# Shaping a nanobody against a TusA-related sulfurtransferase

A cysteine in a loop, flanked by leucine and proline, marked the binding site on this TusA-related sulfurtransferase from Pseudomonadales. Beside it, helices presented a mixture of nonpolar and charged side chains. All structures and binding effects described here were computed, and none was measured.

Target sequence: MSEPIIVDARRLLCPLPVIRLQQAVKKAPKGSLIRVLATDPGVQNDIPAWCRVHQLQVVRLEQIDREWVVEVQA

Starting nanobody: EVQLVESGGGLVQPGGSLRLSCAASGRTSSTAAYGWFRQAPGKGRELVASIFVIGGLTYYPDSVEGRFTISRDNAKRMVYLQMNSLRAEDTAVYYCAAVGEEALSDSDFYWGQGTQVTVSS

Residues are numbered sequentially along each chain, without an antibody numbering scheme. In the starting model, the nanobody's framework residue L47 lay against target C14. In CDR2, S50 met target P15, F52 covered P15, V18 and I19, L57 rested on A49 and W50, and Y59 touched C14, G42 and D46. CDR3 engaged target L16, I19, R20, Q23 and K26. Each new design was made from the best so far, the incumbent, and compared with it.

## CDR2 and CDR3 along the target helices

The first design carried L57F in CDR2 and was predicted to bind more tightly than the start. Phenylalanine kept leucine's contacts with target A49 and W50 and also reached D46, suggesting that a broad ring covered this helix better. Binder A33 gained contact with target P15, and the backbone of binder T58 hydrogen-bonded to target N45. F57 was carried forward.

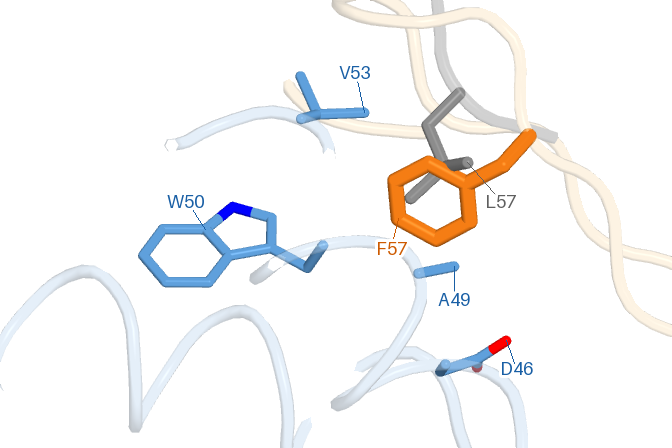
L57F is shown with target D46, A49, W50 and V53, the old side chain in gray, the new in orange and target residues in blue. These views use one predicted model apiece and draw its polar contacts as dashes; the text goes by what most predictions agree on, which may be fewer bonds.

S105A, in CDR3, outperformed the incumbent in silico and was kept. Both serine and alanine only grazed target L16, so local contacts did not explain the benefit of removing the hydroxyl. Elsewhere, binder F57 gained contact with target V53.

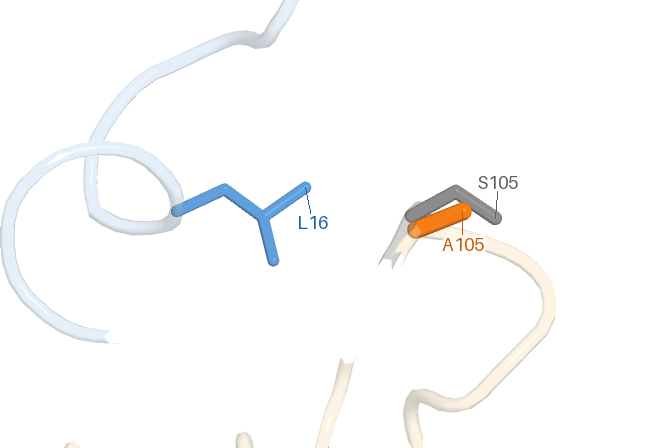
S105A is shown beside target L16.

F52G, in CDR2, ranked far lower. The ring had covered the nonpolar patch of target P15, V18 and I19, and with glycine the complex could not be modelled reliably. Removing the side chain probably took away a hydrophobic anchor.

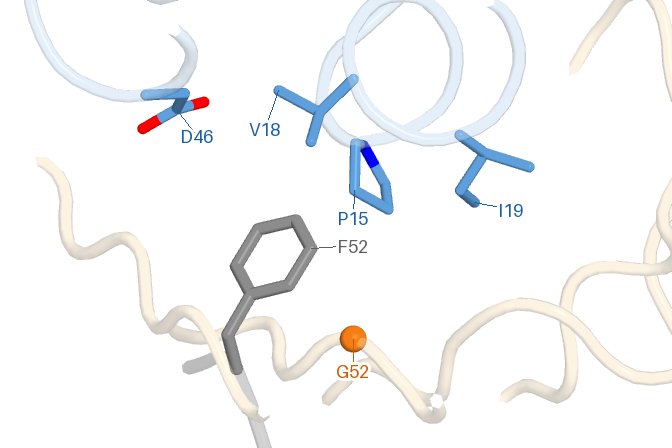
F52G is shown with target P15, V18, I19 and D46.

E101Y, in CDR3, was predicted to bind far more weakly. Glutamate had formed a salt bridge with target K26 and a backbone hydrogen bond to Q23. The variant had no dependable pose, but loss of the charge pair was a plausible cause.

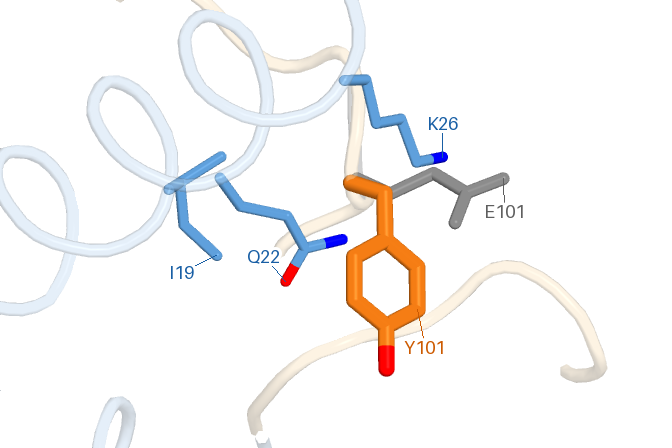
E101Y is laid onto the earlier design's pose, with target I19, Q22 and K26.

The charge reversal D106K was far inferior by the score. Aspartate had only brushed target L16, and the variant's placement was uncertain, so contacts offered little explanation. A positive charge may have been unwelcome near the helix bearing target R20.

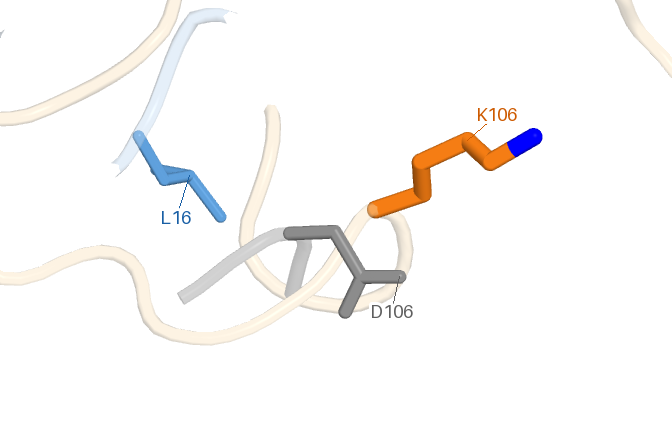
D106K is shown beside target L16.

L104E underperformed the incumbent in silico. Leucine had lain against target R20 and hydrogen-bonded to it through the backbone, whereas glutamate merely skimmed L12, L16, R20 and Q23. Binder F57 also lost target V53. Although glutamate can pair with arginine, R20 apparently served better here as a packing surface.

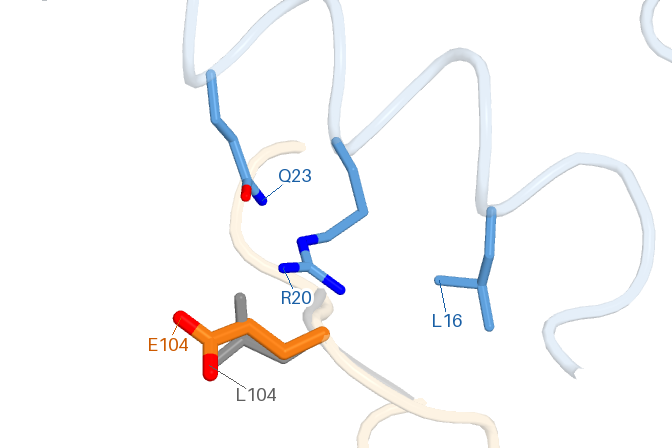
L104E is shown with target L16, R20 and Q23.

## The polar patch at target N45 and the surrounding nonpolar surfaces

A design combining Y59N in CDR2 with D106L in CDR3 was predicted to bind better. In the incumbent, tyrosine had rested on target G42 and N45. Asparagine hydrogen-bonded to the G42 backbone and to N45 and D46, and also packed against D46, although binder T58 lost its bond to N45. Leucine settled onto target L16, which aspartate had hardly reached.

An amide can both donate and accept hydrogen bonds, and leucine suits a nonpolar neighbor, so either substitution could have helped. Both passed into the new incumbent.

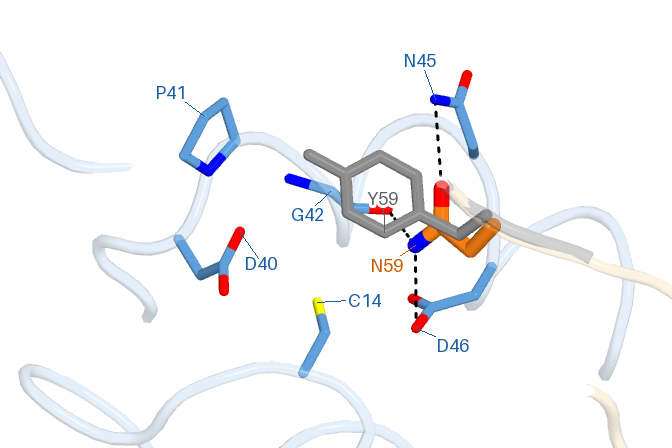
Y59N is shown with target C14, D40, P41, G42, N45 and D46.

I54S in CDR2 together with V99I in CDR3 ranked far lower. Binder position 54 stayed at the margin, and I99 touched target P15 and I19 as valine had. Binder A32 and S50 gained packing, but N59 lost its hydrogen bonds to target G42 and N45, and binder A103 lost its bond to Q23. These indirect losses may have mattered, though neither substitution could be blamed alone.

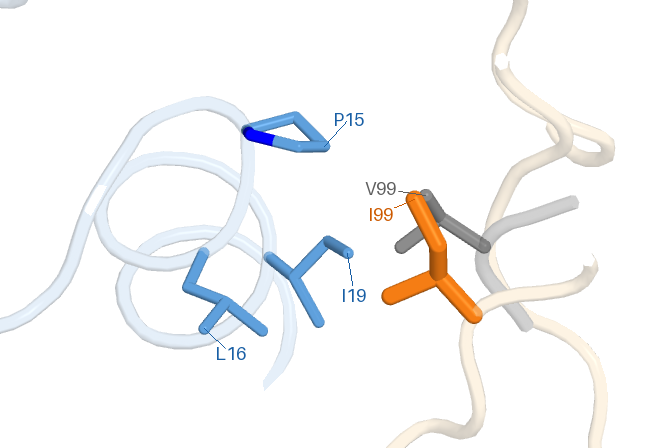
V99I is shown with target P15, L16 and I19.

Pairing F57Y with E102N gave a design predicted to bind much worse. Phenylalanine had spanned target D46, A49, W50 and V53, while tyrosine kept only A49. Binder position 102 remained in marginal contact with target Q23. Binder N59 lost its bonds to G42 and N45, and L106 came away from target L16. A poorly accommodated hydroxyl would explain this, but E102N may have contributed.

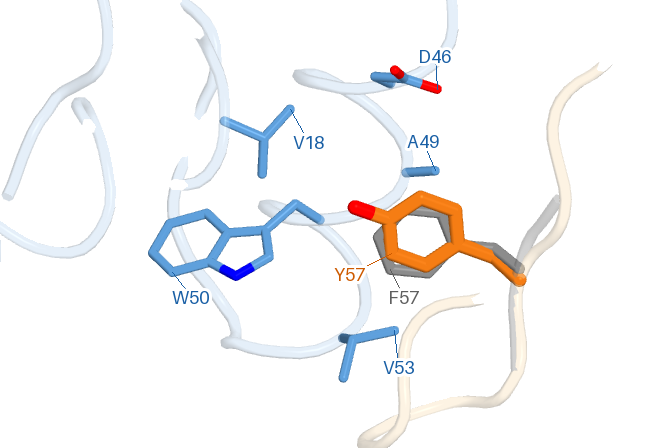
F57Y is shown with target V18, D46, A49, W50 and V53.

F57T alone underperformed by a wide margin in silico. Threonine reached only target A49, and the same N59 bonds and L106 packing disappeared from the binder. A short, polar side chain presumably could not replace the ring's broad surface.

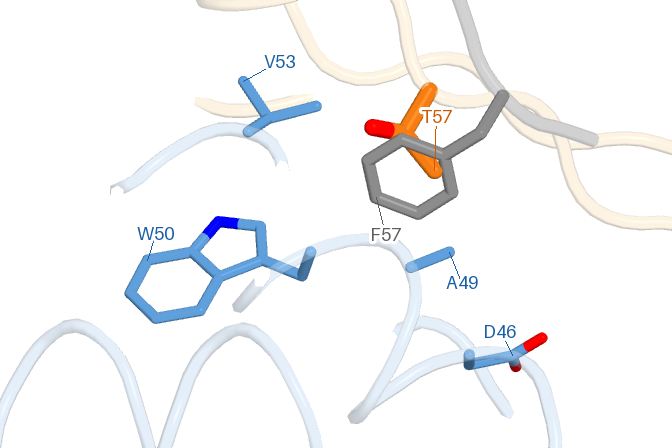
F57T is shown with target D46, A49, W50 and V53.

## The surface around target P15, L16 and I19

The design with F52V and F109K was far inferior by the score. The two rings had covered target P15, V18 and I19 and target L16, respectively, and no reliable pose emerged without them. Lost nonpolar coverage was a likely cause, though the two effects could not be separated.

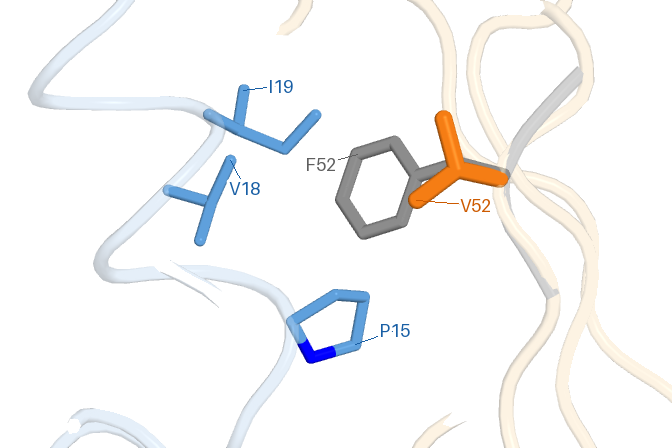
F52V is laid onto the earlier design's pose, with target P15, V18 and I19.

F52L was predicted to bind far more weakly. Of the ring's three target partners, leucine retained only I19, and the nanobody shifted. Binder A32, A33 and S50 gained packing, while F57 lost target V53 and N59 lost its bonds to G42 and N45. Hydrophobicity alone seemed insufficient at position 52 without the ring's size and shape.

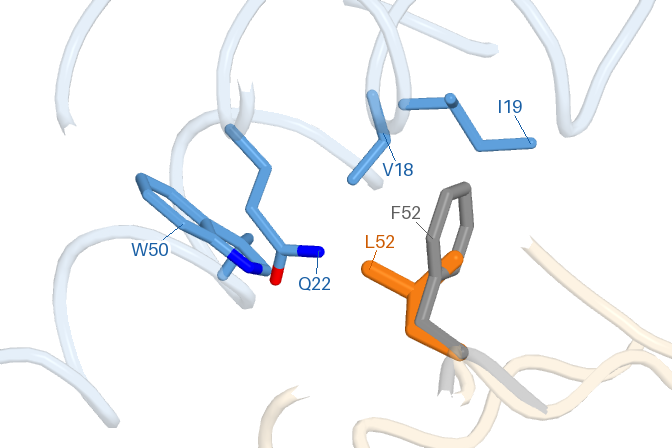
F52L is shown with the old binder laid onto the new pose, beside target V18, I19, Q22 and W50.

G100K, in CDR3, ranked about level with the incumbent, which stayed in place. Lysine, like glycine, scarcely met target I19, although binder V99 lost contact with P15. The long side chain was probably tolerated because it lay outside the packed interface.

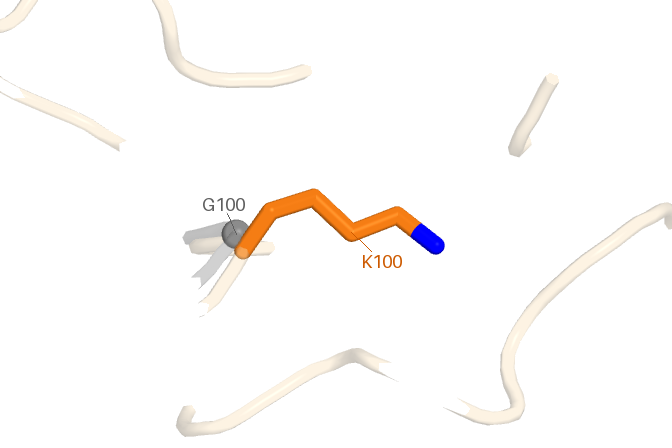
G100K is shown with no target residue close enough to be drawn.

L106W was predicted to bind much worse. Tryptophan gave up target L16 to lie against L13 and hydrogen-bond to the C14 backbone. Binder F109 gained target P15, but F57 lost V53 and N59 lost its bonds to G42 and N45. The bulky indole appeared to make its new contacts at the expense of CDR2.

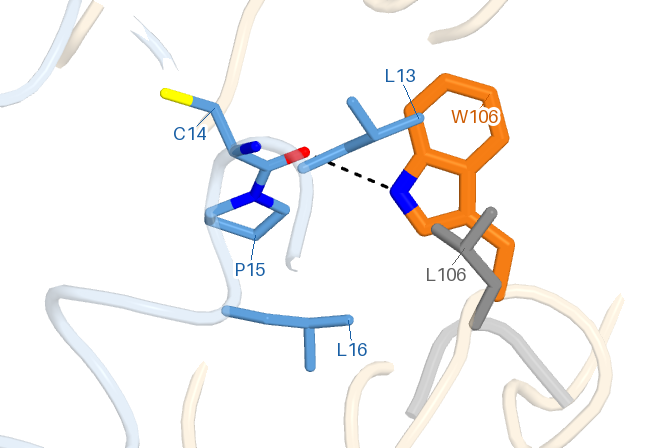
L106W is shown with target L13, C14, P15 and L16.

## The three CDRs against the helical faces

I54S combined with F57L ranked far lower. Serine remained peripheral, near target H54, while leucine held A49 and W50 but gave up D46 and V53. Binder N59 lost its bonds to G42 and N45, and V99 lost target P15. This agreed with the earlier preference for phenylalanine over leucine, although the share due to I54S was unknown.

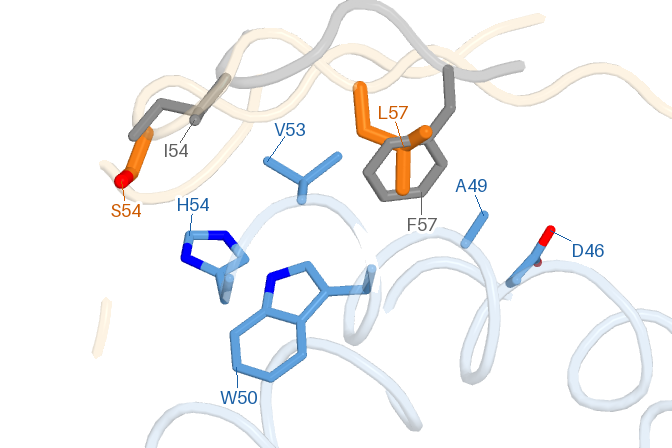
F57L and I54S are shown with target D46, A49, W50, V53 and H54.

A33I, in CDR1, greatly underperformed in silico. Alanine had only grazed target P15 in the incumbent, whereas isoleucine pressed on P15 and I19. Binder F52 lost all three of its partners and met target A49 instead, suggesting that the larger neighbor had crowded the ring off its patch.

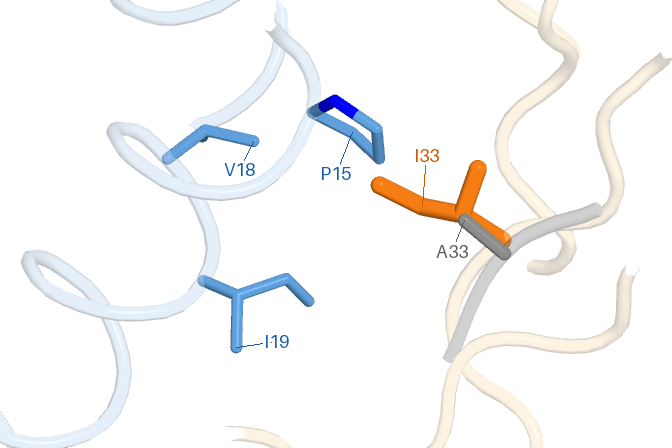
A33I is shown with target P15, V18 and I19.

A103V, in CDR3, was predicted to bind far more weakly. The alanine backbone had hydrogen-bonded to target Q23, and the variant could not be placed with confidence. Branched valine may have obstructed that close approach.

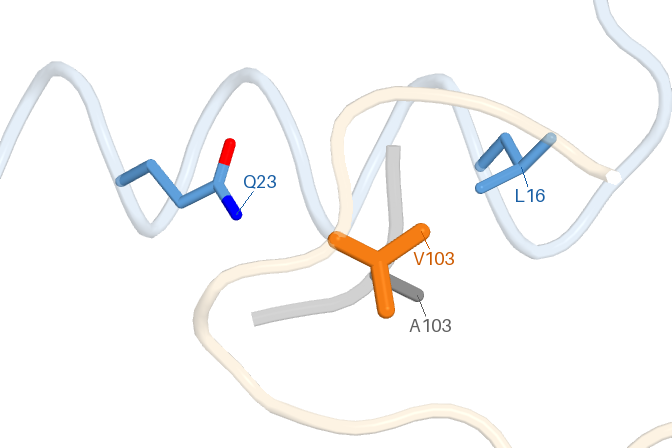
A103V is shown with target L16 and Q23.

## The interface as a whole

The best design carried L57F, Y59N, S105A and D106L. It ranked far higher than the start, and its interface was predicted with confidence.

Final nanobody: EVQLVESGGGLVQPGGSLRLSCAASGRTSSTAAYGWFRQAPGKGRELVASIFVIGGFTNYPDSVEGRFTISRDNAKRMVYLQMNSLRAEDTAVYYCAAVGEEALALSDFYWGQGTQVTVSS

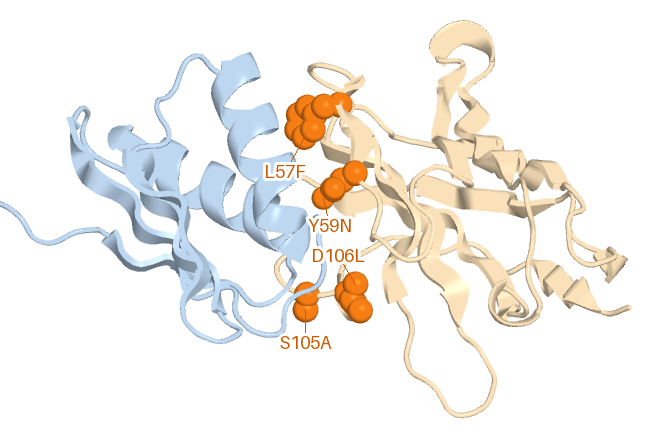
The whole final complex is shown with the target in pale blue, the binder in pale orange and side chains that differ from the start as orange spheres.

The predictions favored two phenylalanines in CDR2, F52 over target P15, V18 and I19, and F57 across target D46, A49, W50 and V53. They also favored, as a pair, a small amide at binder position 59 bonding to target G42, N45 and D46, and leucine at 106 against target L16. In CDR3, they preferred an acidic residue at 101 for target K26, a small one at 103 beside Q23, and leucine at 104 against R20. Binder L47, V99 and F109 completed the nonpolar contact, though none was varied alone.

The predictions argued against shrinking either CDR2 ring, adding bulk at binder position 33 or 103, and placing glutamate at 104 or lysine or tryptophan at 106. Several low-ranking designs gained contacts while disturbing the rings or the hydrogen bonds of N59, so a new contact had to be weighed against what it displaced.